Ranking antibody variants against the SH3 domain of SH3 domain-binding protein 4

The target is the SH3 domain of human SH3 domain-binding protein 4: SSLKFGKLLKTVVRQNKNHYLLEYKKGDGIALLSEERVRLRGQLWTKEWYIGYYQGRVGLVHTKNVLVVGR

The starting antibody Fv, numbered sequentially along each chain, is: VH: EVQLVQSGAEVKKPGSSVKVSCKASGGSSRFYADSWVRQAPGQGLEWMGVIVPILRYKNYAQKFQGRVTITADESTSTAYMELSSLRSEDTAVYYCARSSLLPGDGTGFAYWGQGTLVTVSS VL: NFMLTQPHSVSESPGKTVTISCTRSSGSIGDYAVQWYQQRPGSAPTTVIYDNSKRPSGVPDRFSGSIDSSSNSASLTISGLKTEDEADYYCQSSDGMFDYDVFGGGTKLTVL

Predicted starting complex, target first:
């Protein structure tokens, strides 16, 4: 399927570099591997994530930090 | 519905390695995590580690760090767990278990393989 | 990391109610989902409660789950006990997205 794109709404820098959590800059573009929102195993609460591709890395971006473009 | 089918029982000598496979069928979603859980005779369930193929992520329980390797081949829908430097206390039934990352699904291990008995004896 | 502590065994008569506790040693029981699995001899575990209190299709409503923040514990309650409920029961929870899962030590339920 085709990639979707979004605009990042917040800068996120992480103290512990986690292999699956993306770090990114407000205003940059991000490719989304799917518009499907995912919830991580064991979490009851509604932190939902997109799986994105950003600066050569696949990882998670919080849905509230992304404006999906083109829909 | 997903079905997980594991490879057959194995008898191994101490010091050797074992690789157990877990083939998934019936599912179409890429949004899952596969864990490995073992159970020694008469004992409880023990989590060994997890792989999340779509995120290229894996993690292992500290007890098994350095001895366990978990891999996945998405093209064959098969996960693998390899345990090296086997000892008699590694005799156990090894299960694969799958959880969903989708918000509409539950967060626990919804699907379990049938288990693979690994016996380590001289 | 953390531990989940369950009683080693519980027993009760058919038709009665039993509660199996699951106490979390550190971190809050309410921050991550608690699952309960039933395991009969020779079989893989199956889910009887997920996400603290929800039942999968096919699990009778006499199985219920709850959490209690004051004691930092979860409970599996089985009312109207039947002899087929005799099994081992495990709670399970986590302390991160994918970082670590923990099973309780297991509780053998005997139905006398």
């Amino acid at each position: 399927s085709s990639l979707k794109f979004g605009k990042l709404l917040k800068t996120v820098v992480r103290q512990n570099k986690n292999h699956y959590l993306l770090e990114y800059k407000k205003g940059d573009g991000i490719a989304l591997l799917s518009e499907e929102r995912v919830r991580l195993r064991g979490q009851l609460w509604t932190k939902e994530w997109y799986i994105g591709y950003y600066q050569g890395r696949v990882g998670l971006v919080h849905t509230k930090n992304v404006l999906v473009v083109g829909r | 519905e997903v079905q997980l089918v594991q490879s057959g029982a194995e008898v191994k000598k101490p010091g050797s390695s074992v690789k157990v496979s877990c083939k998934a069928s019936g599912g179409s979603s890429r949004f899952y995590a596969d864990s490995w859980v073992r159970q020694a005779p008469g004992q409880g369930l023990e989590w060994m580690g997890v792989i999340v193929p779509i995120l290229r992520y894996k993690n292992y329980a500290q007890k098994f760090q350095g001895r366990v390797t978990i891999t996945a081949d998405e093209s064959t829908s098969t996960a693998y767990m390899e345990l090296s430097s086997l000892r008699s206390e590694d005799t156990a039934v090894y299960y694969c278990a799958r959880s969903s990352l989708l918000p509409g699904d539950g967060t626990g291990f919804a699907y379990w393989g049938q288990g693979t008995l690994v016996t380590v004896s001289s | 990391n953390f531990m989940l502590t369950q009683p080693h065994s519980v027993s009760e008569s058919p038709g009665k109610t039993v509660t199996i506790s699951c106490t979390r040693s550190s971190g809050s029981i309410g921050d991550y989902a608690v699952q309960w699995y039933q395991q009969r001899p020779g079989s893989a575990p199956t889910t009887v409660i997920y996400d603290n209190s929800k039942r999968p299709s096919g699990v009778p409503d006499r199985f219920s789950g709850s959490i209690d923040s004051s004691s930092n514990s979860a409970s599996l309650t089985i009312s109207g006990l039947k002899t087929e409920d005799e099994a081992d029961y495990y709670c399970q929870s986590s302390d991160g997205m994918f970082d670590y899962d923990v099973f309780g030590g297991g509780t053998k339920l005997t139905v006398l």

All structures and binding outcomes here are computed predictions, with no affinity measurements behind them.

Design 1 applies heavy-chain S35→D to the starting antibody, which serves as the template until a design outranks it. The serine only grazes target R41. Does the mutation raise binding?

Result: It doesn't; predicted binding is flat, and the template stays. The aspartate forms a salt bridge with target R41, but the pose shifts and some packing on target V38, I51 and L60 is lost. The gains and losses may cancel.

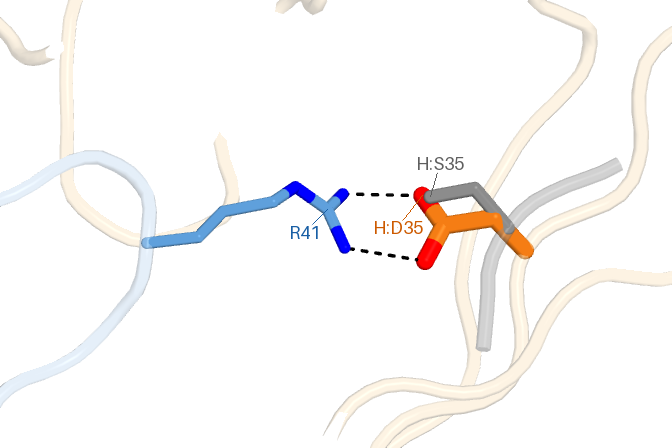
Heavy-chain S35→D beside target R41, with the old side chain gray, the new one orange and target residues blue. Here and below, any dashes link polar atoms that lie close in one sampled model; only those that persist from model to model count as bonds in the text.

Design 2 combines heavy-chain I54→W and L102→M with light-chain G30→F. The isoleucine rests on target I51, the leucine lies against target E36, and the glycine has no steady contact. Are these mutations likely to reinforce the interaction?

Result: No, they are predicted to undermine it, and none is kept. The tryptophan adds target L60 and the phenylalanine engages target Q43, but the methionine makes little contact. Elsewhere, heavy-chain L101 leaves target V38 and the light chain loses packing on target L44. These losses may outweigh the additions, though no single mutation can be blamed.

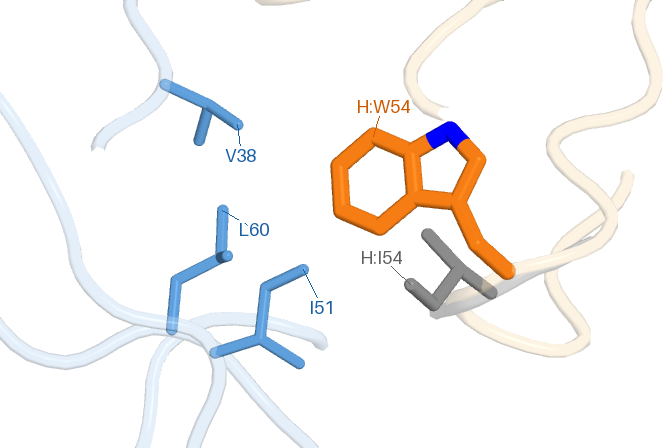
Heavy-chain I54→W with target V38, I51 and L60.

Design 3 makes heavy-chain V52→I and P53→S along with light-chain Y32→Q. Neither heavy-chain residue touches the target steadily, while the tyrosine lies against target G42 and Q43. Would this design bind more weakly than the template, or more strongly?

Result: More strongly, by prediction, and it becomes the template. The glutamine only brushes target R41, G42 and Q43, and heavy-chain I52 and S53 make no steady contact. Heavy-chain T107 now meets target G42. The contacts do not clearly explain the gain or show which mutation brings it.

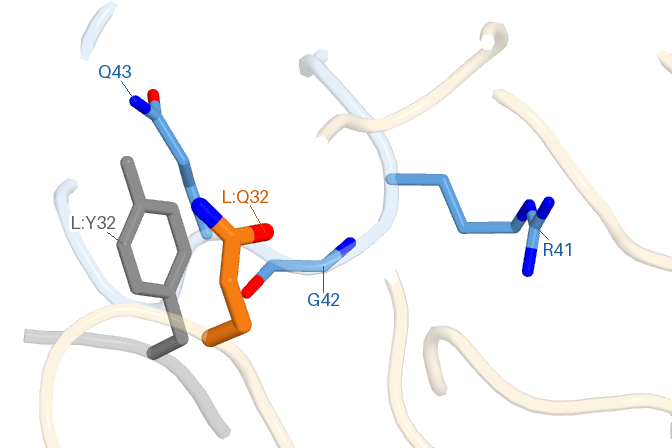
Light-chain Y32→Q with target R41, G42 and Q43.

Design 4 makes heavy-chain L101→T in CDR-H3. The leucine packs against target V38, and its backbone hydrogen-bonds to the backbone of target R39. How well does the antibody bind after this mutation?

Result: It is predicted to bind far less well, so the leucine stays. Threonine keeps the backbone bond but loses target V38, and new hydrogen bonds from heavy-chain L102 and G106 to target R39 do not compensate. This shorter, more polar side chain probably cannot cover the hydrophobic valine.

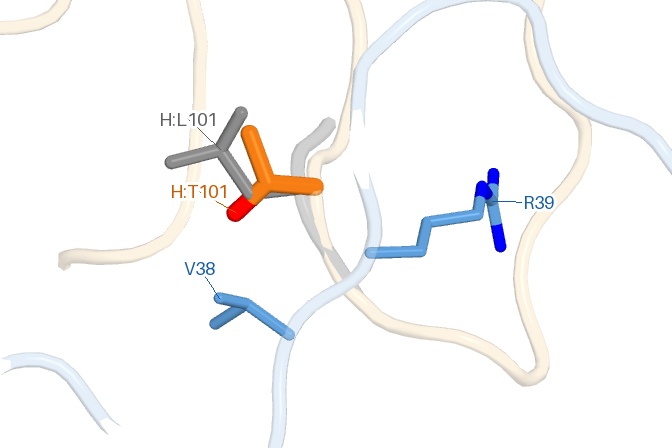
Heavy-chain L101→T with target V38 and R39.

Design 5 makes light-chain Q32→Y, returning this CDR-L1 position to tyrosine. The glutamine skims target R41, G42 and Q43. Is the mutation a gain, a loss or neutral for binding?

Result: Neutral, as computed, and the template keeps glutamine. The tyrosine packs against target Q43, apparently to little effect. This suggests that the gain in design 3 comes from one or both of its heavy-chain mutations.

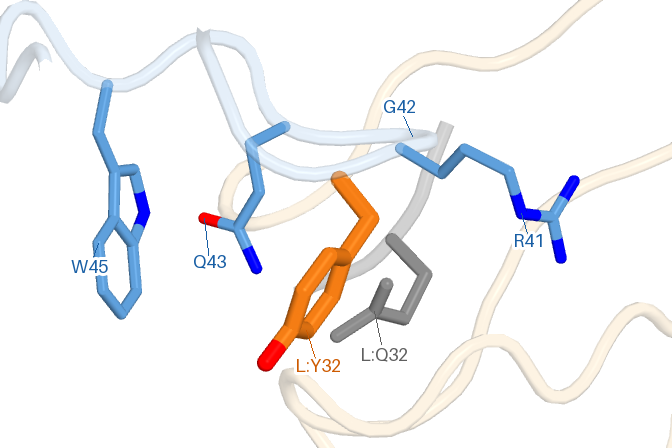
Light-chain Q32→Y with target R41, G42, Q43 and W45.

Design 6 makes heavy-chain T107→Y in CDR-H3, where the threonine sits against target G42. Would you keep this design or drop it?

Result: Either way; predicted binding hardly shifts, and the template is unchanged. The tyrosine lies against target R39 instead, and light-chain D51 forms a salt bridge with that arginine. Heavy-chain P103 loses target V38 and E48, so the ring seems to trade one set of contacts for another.

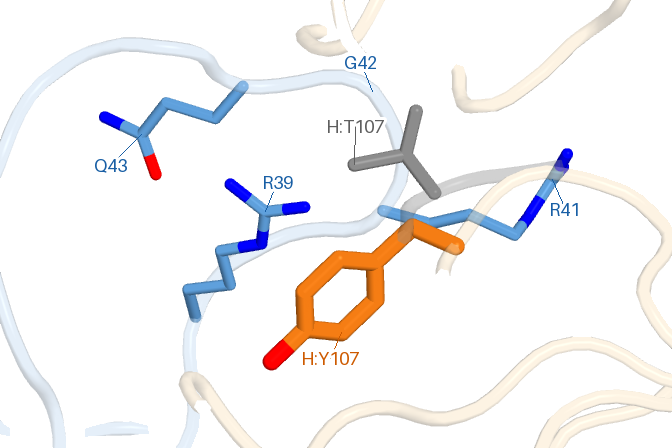
Heavy-chain T107→Y with target R39, R41, G42 and Q43.

Design 7 makes heavy-chain T107→V, swapping the hydroxyl of the threonine on target G42 for a methyl group. Does this raise binding?

Result: It doesn't; it lowers predicted binding, and threonine stays. The valine touches target R39 and G42, while heavy-chain P103 comes away from target R37, V38 and E48. Threonine and tyrosine both carry a hydroxyl, so some polarity may help here, although the contacts show no hydrogen bond from it.

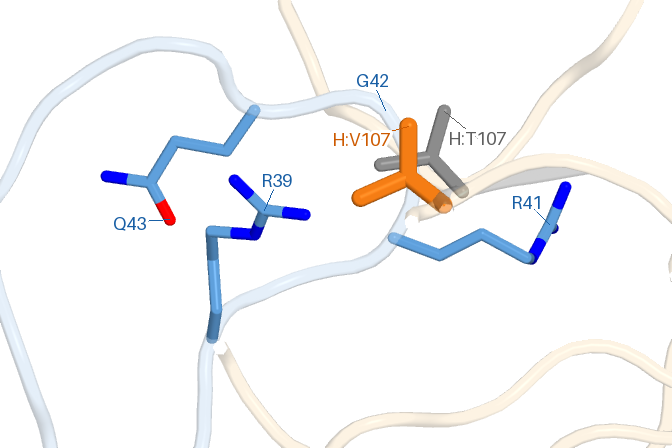
Heavy-chain T107→V with target R39, R41, G42 and Q43.

Design 8 combines light-chain Q32→Y, A33→S and Y100→D. The glutamine makes only glancing contact, and Y100 has no steady partner. The alanine nestles against target G42 and L44, with a backbone-to-backbone hydrogen bond to G42. Is the interaction likely to be reinforced?

Result: No, it is predicted to be badly undermined, and the template stands. The serine keeps the alanine's contacts and the aspartate finds no steady partner. Heavy-chain T107 loses target G42, and light-chain D51 loses target L44, which hardly explains so large a drop. Since Q32→Y alone is neutral, suspicion falls on the other two mutations or the combination.

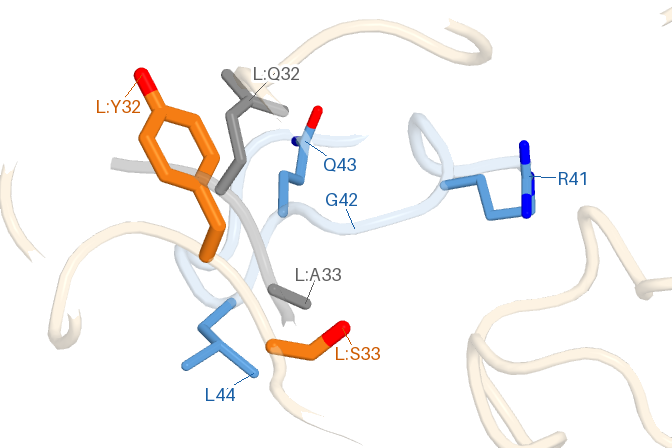
Light-chain A33→S and Q32→Y with target R41, G42, Q43 and L44.

Design 9 makes heavy-chain L101→Q, replacing the leucine that covers target V38 and pairs with the backbone of target R39. Would it bind more weakly than the template, or more strongly?

Result: More weakly, as modelled, so it is set aside. Glutamine keeps the backbone pairing but leaves target V38 to lie against target R41 and hydrogen-bond to its backbone. Both polar replacements give up V38 and fare worse, which suggests that this position needs a hydrophobic side chain.

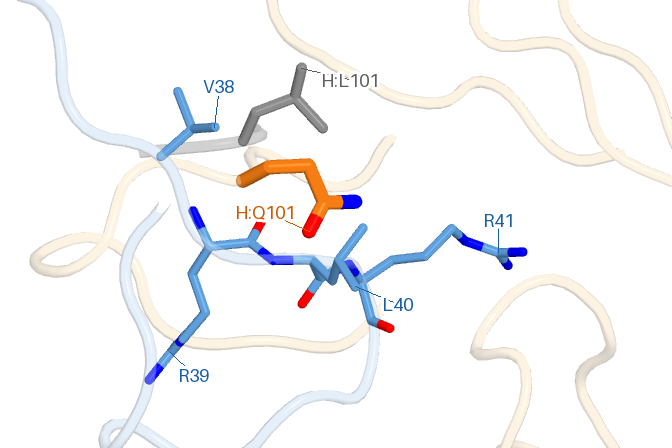
Heavy-chain L101→Q with target V38, R39, L40 and R41.

Design 10 combines heavy-chain R30→L, L55→I and T107→Y. The arginine grazes target L33, the threonine touches target G42, and L55 in CDR-H2 sits among target Y20, I51, G59 and L60. How well does the antibody bind afterward?

Result: Far less well, the prediction says, and nothing is carried forward. The antibody cannot be placed reliably on the target, so its new contacts are unknown. T107→Y alone is neutral. Isoleucine's branch near the backbone may fit the leucine's patch poorly, but R30→L or the combination could also be responsible.

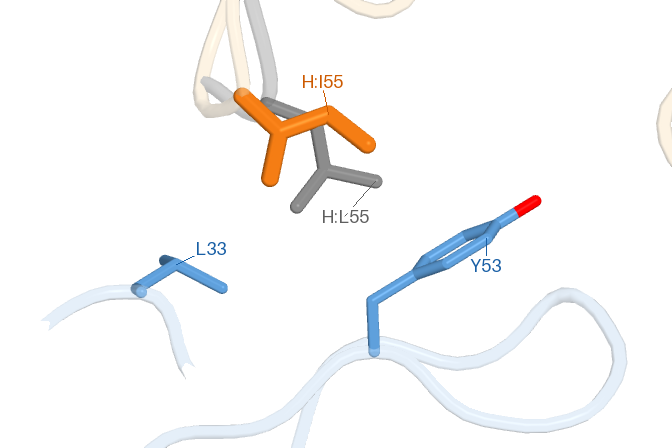
Heavy-chain L55→I with target L33 and Y53, the old binder laid onto the new pose.

Design 11 makes light-chain D51→I in CDR-L2, where the aspartate leans on target L44. Would you label it a gain, a loss or neutral?

Result: Neutral for predicted binding, so the aspartate stays. Although a hydrophobic side chain might seem to suit target L44, the isoleucine scarcely reaches it. New heavy-chain packing on target R41 may offset CDR-H3 contacts lost at target V38, R39 and E48.

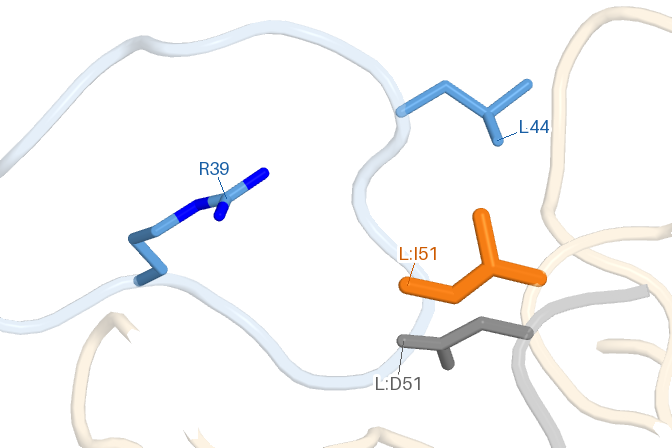
Light-chain D51→I with target R39 and L44.

Design 12 makes heavy-chain L102→R in CDR-H3. In the template, this leucine only brushes target E36, R37 and R39. Would you keep the mutation or drop it?

Result: Keep it; predicted binding improves slightly, and this becomes the template. The arginine forms a salt bridge with target E36 and a backbone hydrogen bond with target R39. A long, positive side chain plausibly makes better use of the nearby glutamate.

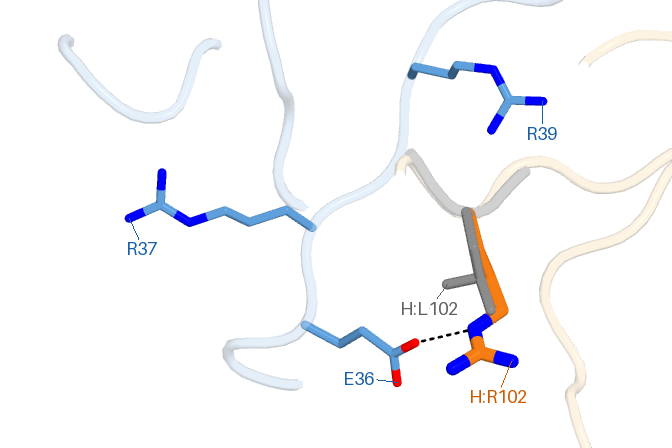
Heavy-chain L102→R with target E36, R37 and R39.

Design 13 makes light-chain A33→N in CDR-L1. The alanine touches target L44 and shares a backbone hydrogen bond with target G42. Does the mutation raise binding?

Result: It doesn't; computed binding falls, and alanine stays. Asparagine keeps those contacts and adds a hydrogen bond to the backbone of target Q43. However, light-chain D51 loses target L44, and heavy-chain D105 loses its bond to target R39. The larger, polar side chain may disturb how this target loop is seated.

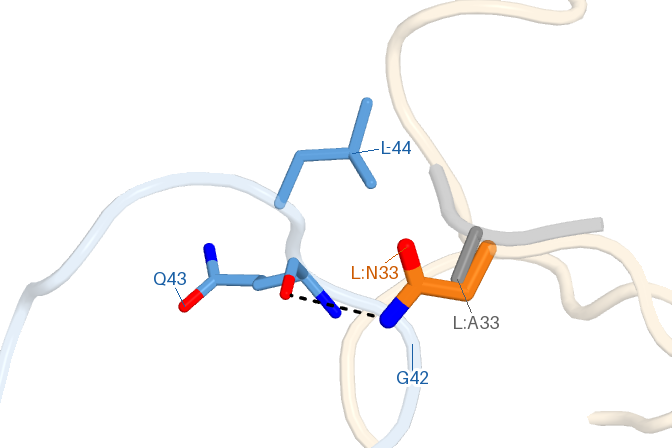
Light-chain A33→N with target G42, Q43 and L44.

Design 14 combines heavy-chain F31→L with light-chain A33→L and M97→E. The phenylalanine in CDR-H1 spans target L33, E36, V38 and I51, the alanine holds target G42 and L44, and the methionine has no steady contact. Are these mutations likely to reinforce the interaction?

Result: No, they are expected to undermine it, and the template holds. Heavy-chain L31 keeps target E36 and V38 but misses target L33 and I51. Light-chain L33 spreads over target G42, Q43 and L44, and light-chain E97 just reaches target N18. Losing the broad aromatic ring may matter, as may crowding at the alanine's position, but these effects cannot be separated.

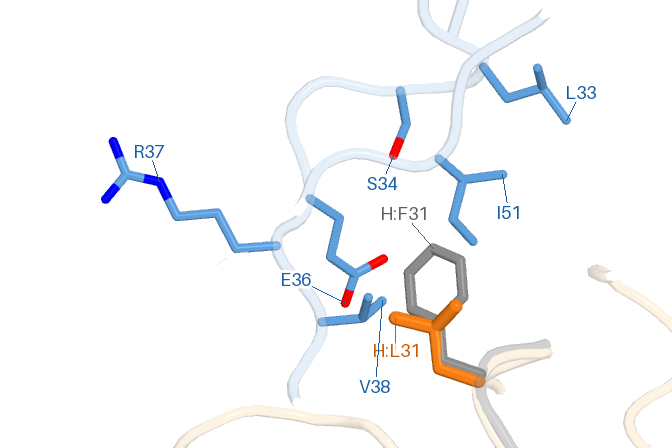
Heavy-chain F31→L with target L33, E36, V38 and I51.

Design 15 makes light-chain S94→T in CDR-L3, where the serine lightly touches target R41 and G42. Would it bind more weakly than the template, or more strongly?

Result: More strongly, by prediction, and it becomes the template. The threonine packs against target G42. Its extra methyl group probably fills a small gap beside the glycine, which has no side chain to keep it away.

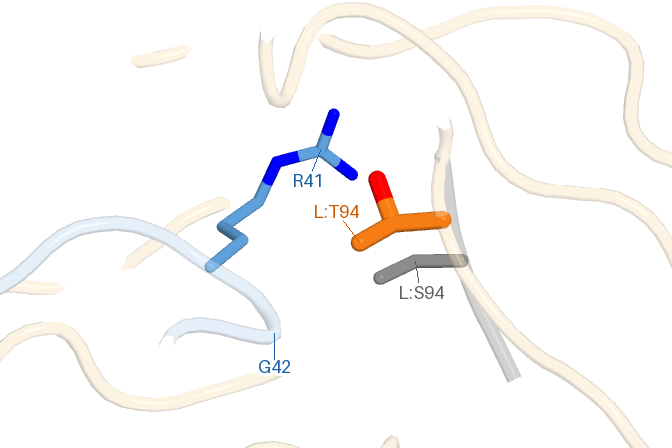
Light-chain S94→T with target R41 and G42.

Design 15 is the best overall, carrying heavy-chain V52→I, P53→S and L102→R with light-chain Y32→Q and S94→T. It is predicted to bind far better than the start, with moderate confidence in the modelled interface. Its sequence is: VH: EVQLVQSGAEVKKPGSSVKVSCKASGGSSRFYADSWVRQAPGQGLEWMGVIISILRYKNYAQKFQGRVTITADESTSTAYMELSSLRSEDTAVYYCARSSLRPGDGTGFAYWGQGTLVTVSS VL: NFMLTQPHSVSESPGKTVTISCTRSSGSIGDQAVQWYQQRPGSAPTTVIYDNSKRPSGVPDRFSGSIDSSSNSASLTISGLKTEDEADYYCQSTDGMFDYDVFGGGTKLTVL

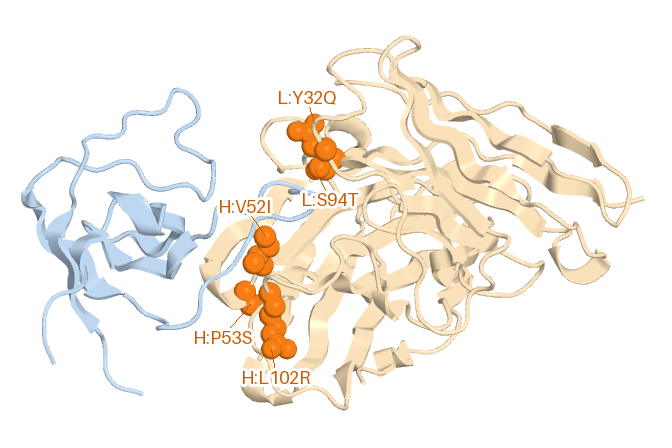
The whole final complex, with the target pale blue, the binder pale orange and side chains that differ from the start as orange spheres.

The predictions favor a binder that grips the target loop from E36 to L44. Heavy-chain position 101 does best with hydrophobic leucine, which covers target V38 while pairing with the backbone of target R39. Around target G42, they favor compact residues: alanine at light-chain 33 and threonine at light-chain 94. Heavy-chain 107 accepts threonine or tyrosine. Next to the loop, aromatic and aliphatic heavy-chain residues F31, I52, I54, L55 and Y57 cover the surface around target Y20, I51 and L60.

Light-chain D101 supplies a salt bridge to target R41, but added charge pairs bring little predicted benefit. Aspartate at heavy-chain 35 is neutral, and arginine at heavy-chain 102 helps only slightly, with its bridge to target E36 absent from the final model. The predictions argue against polar residues at heavy-chain 101, valine at heavy-chain 107 and asparagine at light-chain 33. Less certainly, because the evidence comes from combined mutations, they also favor leaving heavy-chain F31 and L55 in place.